# Fitting an antibody to a greasy, acid-rimmed patch on PhoP

How do you grip a surface that is both oily and charged? Our target, the response regulator PhoP from Flavobacteriaceae, presents methionines and aromatic rings among aspartates and glutamates. A binder has to cover the greasy atoms without leaving the acids stripped of water and short of partners.

Here is the target: MGKKILVVDDDPFLGEMIKDMLEWYEYDIVLSKTACDTVENSISNNVDLIILDKLISGTDGTEVCQWIRGNDETNAIPILMMTAMHEAREVCLEAGATDFISKPFEMEAFVTAVKNLTE

And here is our starting antibody Fv: VH: QVQLVQSGAEVKKPGSSVKVSCKASGGIFSDDIYIWVRQAPGQGLEWMGRILVIFDTTNYAQKFQGRVTITADKSTTTAYMELSSLRSEDTAVYYCARLTFSMSPFQRYDWGQGTLVTVSS VL: DIQMTQSPSTLSASVGDRVTITCRASQSIDNYLAWYQQKPGKAPKLLIYKASNLQSGVPSRFSGSGSGTEFTLTISSLQPDDFATYYCQQSNYKTSTFGQGTKLEIK

Modelled complex:
């Protein structure tokens, strides 16, 4: 049984491509376009990893990190943050992200980051 | 910088096939999506299909399903479109275009110069 | 396949005019719509992506709006270089459809 990953990204092009790519590597993917239900989706789907865009329809992904870390049922779930910000590492990690990847990214680097966080 | 160079014009007879090439330079060929679009004389743009190179997965417009085959060769960084059972209404300029995967924040198309295929008896 | 319907098919206008071209999708496509300009003998040129974002290098007189099923391209003050054919395009990473085109002609 593959690890379950919640992908939170409102871009229907990138989100669907990430879903198909990770499913090819035998992960089980839940794709969400909205930020506000991330904690609920994480619990209800028993996710092993959250992949989170830094900007989700006007919501800052760092706020979502804080929501996840503030909930006893989700606070230990690894978070991979995707950002276009070239200087975002410290901001993401301070907000509670486990790791981050800068856009644009190569497919191999993205898959490696996911594998590192899911063991 | 990615550039797309297509094969030269062709004249074909009805019932035959044509295979148009699209040579890519720059970028990472395997991470990209290549699309094929055609335009008959005096008509609009018509999306034919696409390939995601890394997985060799294709999707075709319903109109072309069964007649079009899109392929890619990673070793030569070249995409191909083959259209079979040609008819006179297949006379068109055929374009390839590249969509860069994972480039954010914006979707972009780079276009080839076009290939005229003329189908006549 | 999602159908894209443009209107008008042909538009006659003068330099300096404000023009609006519309595009309607057969089902909701959120904001995943692009606008292209094409001149005879040339490949299409991207103007607007994700309904309203101006492509780099495109003059600011071009703008796009809309979401769901109805979209508009606006040229605020028409220039001689703007006489061309315009296409909308729905796209996701798997499939795409173009509108039939709008030819913008000098009046």
């Amino acid at each position: 049984m593959g690890k379950k990953i919640l992908v939170v990204d409102d871009d229907p092009f990138l989100g669907e491509m990430i879903k198909d790519m990770l499913e090819w590597y035998e992960y089980d993917i839940v794709l969400s376009k909205t930020a506000c239900d991330t904690v609920e989706n994480s619990i209800s789907n028993n996710v092993d990893l959250i992949i989170l865009d830094k900007l989700i329809s006007g919501t800052d992904g760092t706020e979502v990190c804080q929501w996840i870390r503030g909930n006893d049922e989700t606070n230990a779930i690894p978070i991979l943050m995707m950002t276009a910000m070239h200087e975002a590492r410290e901001v993401c990690l301070e907000a509670g992200a486990t790791d981050f990847i800068s856009k644009p990214f190569e497919m191999e680097a993205f898959v490696t980051a996911v594998k590192n966080l899911t063991e | 910088q990615v550039q797309l160079v297509q094969s030269g014009a062709e004249v074909k007879k009805p019932g035959s096939s044509v295979k148009v090439s699209c040579k890519a330079s720059g970028g990472i060929f395997s991470d990209d999506i290549y699309i094929w679009v055609r335009q008959a004389p005096g008509q609009g743009l018509e999306w034919m299909g696409r390939i995601l190179v890394i997985f060799d997965t294709t999707n075709y417009a319903q109109k072309f399903q069964g007649r079009v085959t899109i392929t890619a060769d990673k070793s030569t960084t070249t995409a191909y479109m083959e259209l079979s059972s040609l008819r006179s209404e297949d006379t068109a300029v055929y374009y390839c275009a590249r969509l860069t995967f994972s480039m954010s924040p914006f979707q972009r198309y780079d276009w080839g110069q076009g290939t005229l295929v003329t189908v006549s008896s | 396949d999602i159908q894209m319907t443009q209107s008008p098919s042909t538009l006659s206008a003068s330099v300096g005019d404000r023009v609006t071209i519309t595009c309607r999708a057969s089902q909701s496509i959120d904001n995943y719509l692009a606008w292209y300009q094409q001149k005879p003998g040339k490949a299409p040129k991207l103007l607007i992506y994700k309904a309203s974002n101006l492509q780099s290098g495109v003059p600011s007189r071009f703008s796009g709006s809309g979401s769901g099923t109805e979209f508009t391209l606006t040229i605020s003050s028409l220039q001689p270089d703007d006489f061309a054919t315009y296409y909308c395009q729905q796209s996701n990473y798997k499939t795409s459809t173009f509108g039939q085109g709008t030819k913008l002609e000098i009046k």

Structures and outcomes alike are computed, so every verdict is a prediction rather than an assay result. HC and LC mark the antibody's heavy and light chains, each numbered sequentially, and residues without a chain label belong to PhoP. We compare each candidate with the current lead, initially the starting design.

## LC Y32D + LC Y93L

We begin with LC Y32D + LC Y93L, which is predicted to destabilize the complex. In the lead, LC Y32 rests on P12, while LC Y93 lies against F13, E16, M17 and D20 and hydrogen-bonds to D20. The candidate has no reliable pose. Losing aromatic surface is a plausible cause, but we cannot divide the blame.

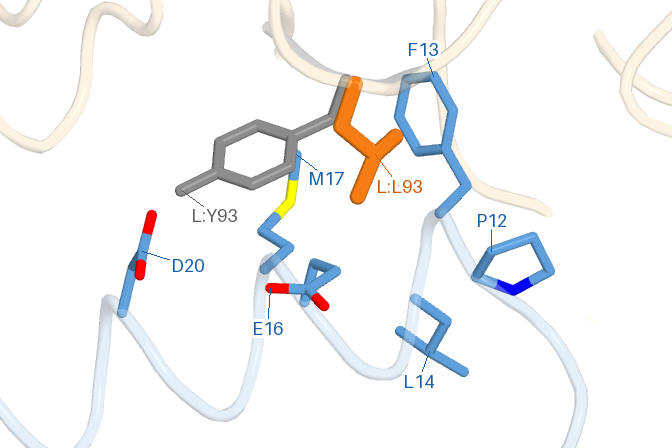
LC Y93L is overlaid on the lead's pose near F13, E16, M17 and D20, with the old side chain gray, the new one orange and target residues blue. Dashes in these pictures mark polar contacts in a single prediction; only those that persist from model to model count as bonds in the text.

## LC S91R + LC Y93L

Placed in the current lead, LC S91R + LC Y93L shifts predicted binding unfavorably. LC S91 only grazes F13, and a long, charged arginine may fit poorly there. Leucine, meanwhile, cannot supply tyrosine's hydrogen bond to D20. Without a dependable structure, both explanations remain inferences.

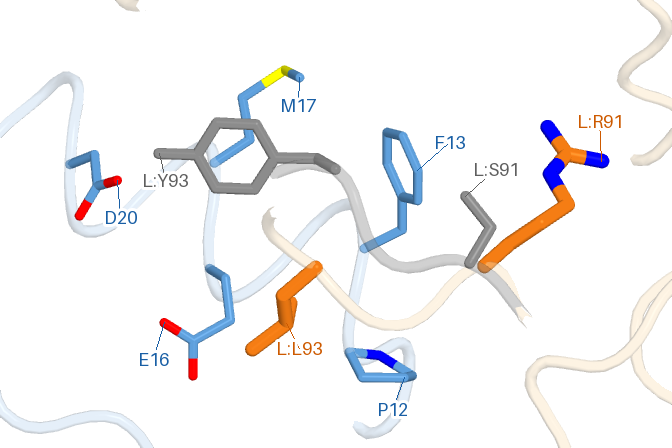
LC S91R + LC Y93L is laid onto the lead's pose beside P12, F13, E16, M17 and D20.

## LC Y93K

LC Y93K on its own is classed as affinity-reducing in the prediction. You might expect lysine to suit E16 and D20, but no convincing pose emerges. A flexible, charged chain probably cannot replace a ring that covers F13 and M17 while offering a hydroxyl to D20.

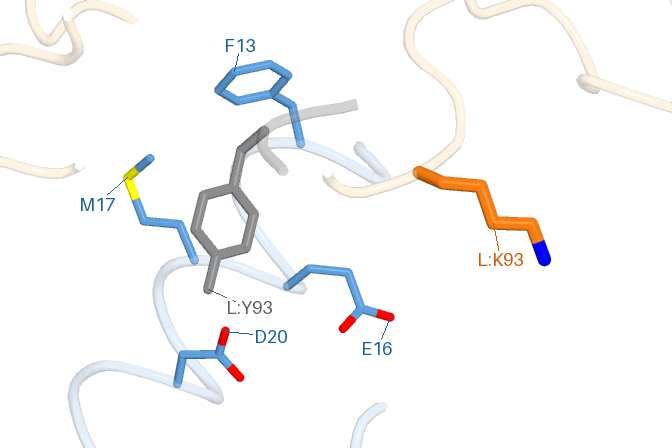
LC Y93K is superimposed on the lead's pose among F13, E16, M17 and D20.

## HC F55V + HC T57S

HC F55V + HC T57S leaves the modelled hold on PhoP tighter. Valine keeps phenylalanine's contact with W24 but gives up M21. Serine hydrogen-bonds to D20, where threonine had no lasting contact. Elsewhere, HC S102 lets go of F105, and HC M103 leaves P104.

Perhaps the smaller side chains let this loop settle better, although neither mutation can take sole credit. We carry both forward.

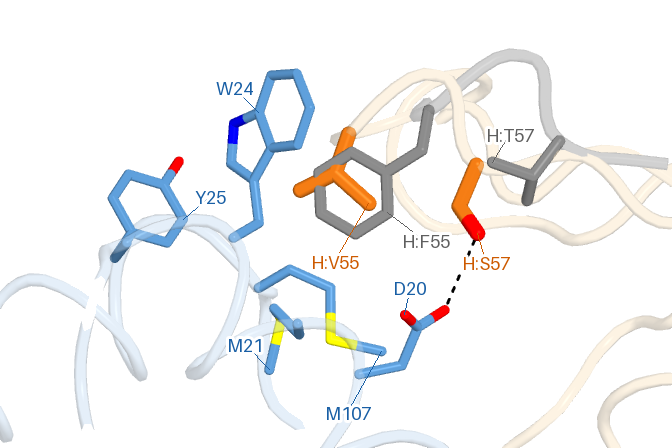
HC F55V + HC T57S appears with D20, M21, W24 and Y25.

## HC V55F + HC M103Q

With HC V55F + HC M103Q, the antibody is expected to bind about as tightly. Phenylalanine regains M21, while glutamine loses methionine's contact with L14. HC S102 returns to F105 and HC F106 meets F13, but HC I33 leaves F13 and HC S57 loses its bond to D20. The exchanges appear to cancel, and we keep the current lead.

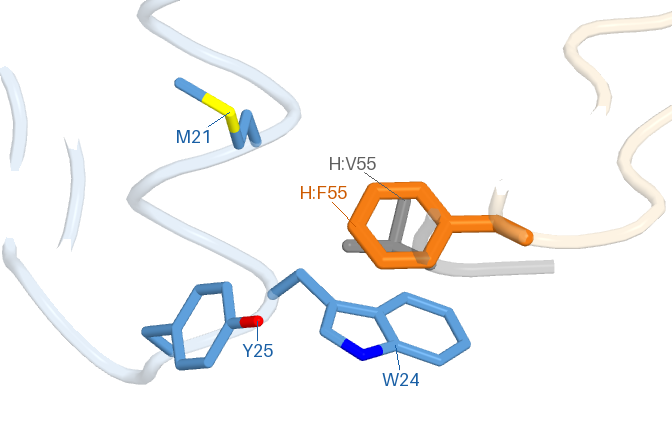
HC V55F is shown beside M21, W24 and Y25.

## HC D31P + HC V55P + HC M103W + LC Y93D

Predicted affinity after HC D31P + HC V55P + HC M103W + LC Y93D stands far below the lead's. With no trustworthy pose, we reason from the old contacts. Prolines may distort the loops where HC D31 bonds to the M107 backbone and HC V55 meets W24. Tryptophan may crowd L14, and LC D93 would bring negative charge toward E16 and D20.

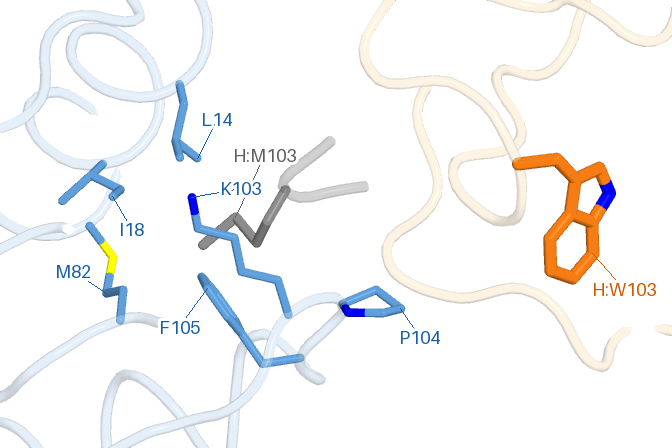
HC M103W is overlaid on the lead's pose near L14, K103, P104 and F105.

## HC L99I

The computed outcome of HC L99I is a complex of essentially unchanged stability. Leucine leans on F13, whereas isoleucine makes no steady contact, and HC M103 picks up P104. That gain may offset the loss, or the leucine contact may matter little. We stay with leucine.

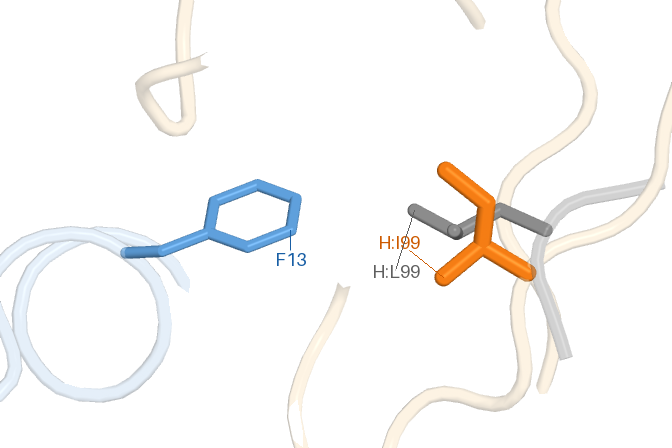
HC L99I is shown next to F13.

## HC V55E + LC Y93L

Introducing HC V55E + LC Y93L shifts predicted binding sharply for the worse. The candidate cannot be placed with confidence, but glutamate would put a charge where valine touches W24, and leucine removes the hydroxyl that bonds to D20. The pair probably disturbs both chains' footing at once.

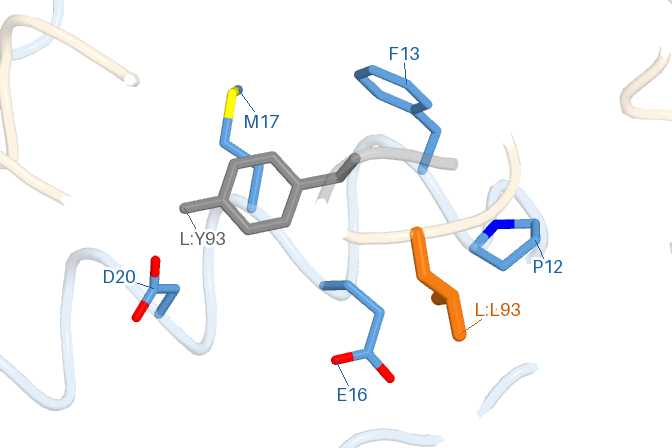
LC Y93L is laid onto the lead's pose with P12, F13, E16, M17 and D20.

## HC I33T + LC Y32N

We classify HC I33T + LC Y32N as reducing predicted affinity. In the lead, HC I33 sits against F13 and LC Y32 against P12. Smaller, more polar replacements presumably cover these nonpolar residues less well, though we have no reliable pose to check.

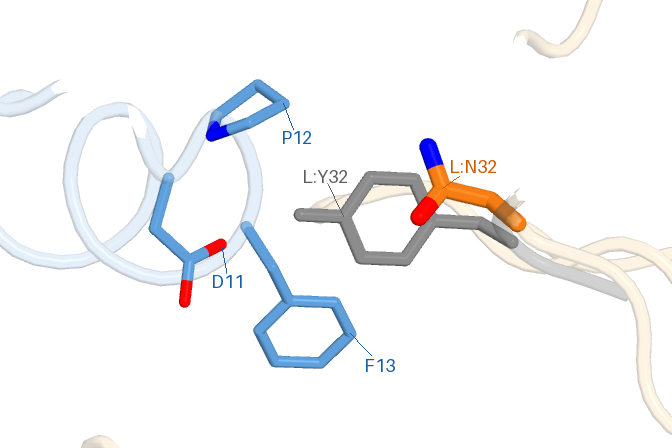
LC Y32N is superimposed on the lead's pose beside D11, P12 and F13.

## LC K94Y

LC K94Y tightens the predicted grip on the target. The lysine forms a salt bridge with D20 in the starting design, but in the current lead it merely brushes E16. Tyrosine both lies against E16 and hydrogen-bonds to it, and HC P105 gains contact with F13. A polar ring seems to serve this acid better than a loosely placed positive charge. This becomes our lead.

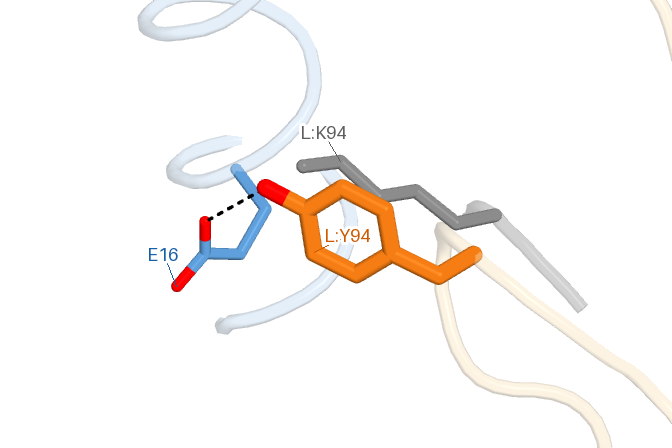
LC K94Y appears alongside E16.

## HC D31E + HC L52V + LC Y32G + LC Y94H

With HC D31E + HC L52V + LC Y32G + LC Y94H, the antibody is expected to bind less tightly. HC E31 keeps the aspartate's contacts but brings its charge close to E106. HC V52 loses leucine's reach to M17 and M107. LC G32 gives up a hydrogen bond to D11 and scarcely reaches P12, and LC H94 only skims E16.

Elsewhere, HC I54 and HC V55 leave M21, and HC S57 loses its bond to D20. A new salt bridge from LC D30 to K33 apparently cannot compensate.

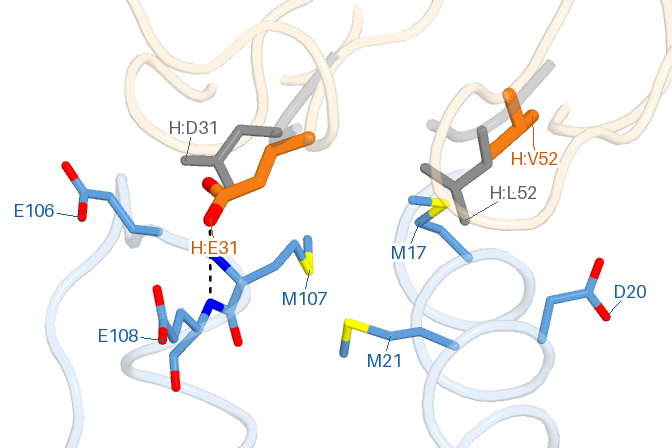
HC D31E + HC L52V is shown with M17, M21, E106 and M107.

## HC S30A + LC S91Q

Computed affinity after HC S30A + LC S91Q stands above the lead's. HC position 30 grazes M107 before and after, while the glutamine just reaches F13, where serine had no steady contact. HC L52 gains M21, but HC P105 leaves F13 and LC Y94 loses its hydrogen bond to E16. These contacts don't clearly explain the gain. Both mutations go forward.

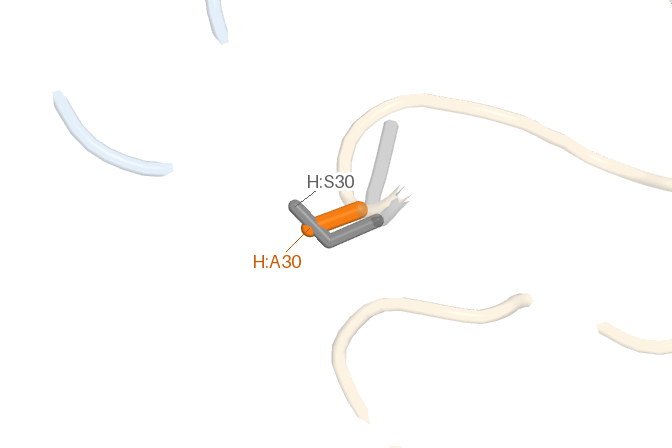
HC S30A is shown with no target residue close enough to draw.

## HC D31F + HC I33W + HC L52Y + LC Y93F

HC D31F + HC I33W + HC L52Y + LC Y93F is predicted to destabilize the complex severely. The lead's HC residues already fit against F13, M17, M21, E106 and M107, so bulkier rings may overfill the space. LC F93 also lacks the hydroxyl for D20. No credible pose emerges, and we cannot separate these effects.

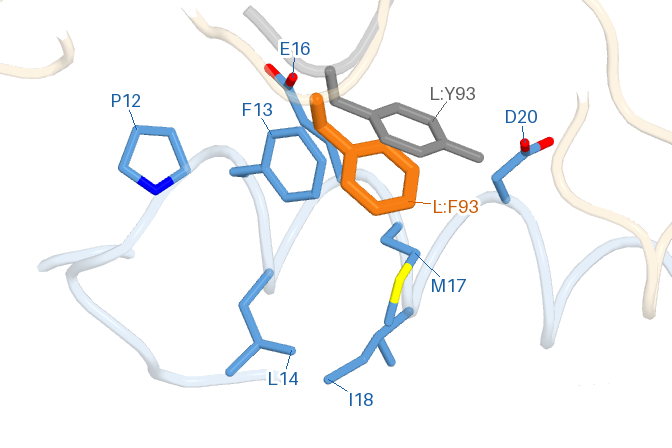
LC Y93F is overlaid on the lead's pose near F13, E16, M17 and D20.

## HC A30S + HC D32F + HC L99I + HC F106Y

In the current lead, HC A30S + HC D32F + HC L99I + HC F106Y shifts predicted binding favorably. The restored serine still grazes M107, and HC position 32 has no steady target contact either way. Isoleucine this time keeps leucine's contact with F13, HC Y106 newly brushes D11, and HC L52 loses M107.

The contacts offer no clear explanation, though removing a negative charge might help against an acidic site. We keep the whole set.

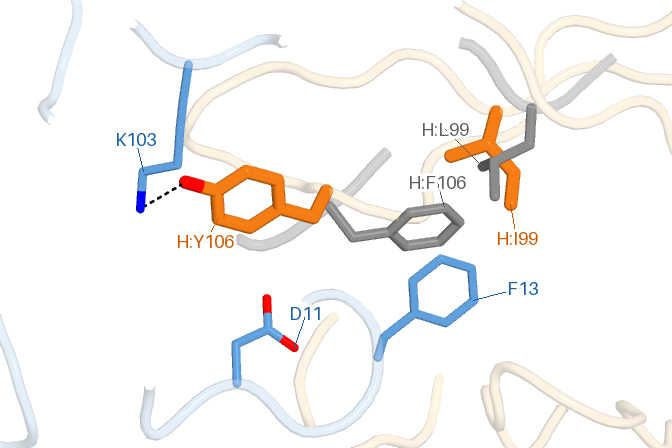
HC L99I + HC F106Y appears with D11, F13 and K103.

## What PhoP asks of a binder

That last candidate is our best overall, with predicted binding far better than at the start. It carries HC D32F + HC F55V + HC T57S + HC L99I + HC F106Y + LC S91Q + LC K94Y, and its interface is modelled with confidence.

Here is its sequence: VH: QVQLVQSGAEVKKPGSSVKVSCKASGGIFSDFIYIWVRQAPGQGLEWMGRILVIVDSTNYAQKFQGRVTITADKSTTTAYMELSSLRSEDTAVYYCARITFSMSPYQRYDWGQGTLVTVSS VL: DIQMTQSPSTLSASVGDRVTITCRASQSIDNYLAWYQQKPGKAPKLLIYKASNLQSGVPSRFSGSGSGTEFTLTISSLQPDDFATYYCQQQNYYTSTFGQGTKLEIK

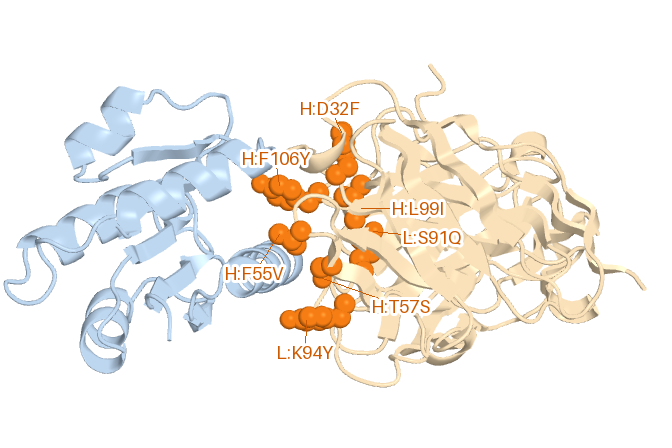
The whole final complex shows PhoP in pale blue and the antibody in pale orange, with side chains that differ from the start as orange spheres.

So what do the predictions favor? Over the greasy center, they favor moderately sized aliphatic side chains. HC I33, HC L52, HC I54, HC V55 and HC I99, joined by the ring of HC F101, cover F13, M17, M21, W24 and M107. HC positions 55 and 99 seem to allow some hydrophobic variation.

On the light chain, they favor tyrosine: LC Y32 on P12, LC Y94 on E16, and LC Y93 spanning the greasy patch and D20. Every candidate that replaces LC Y93 fares worse, although only lysine is tested alone.

Around the rim, they favor well-placed polar partners: HC R50 and HC S57 for D20, HC D31 for the M107 backbone, and LC D30 for K33.

Combined mutations suggest, more tentatively, what to avoid: acids pushed toward target acids or W24, prolines at contact positions, trimming that uncovers nonpolar surface, and large rings where smaller side chains already fit.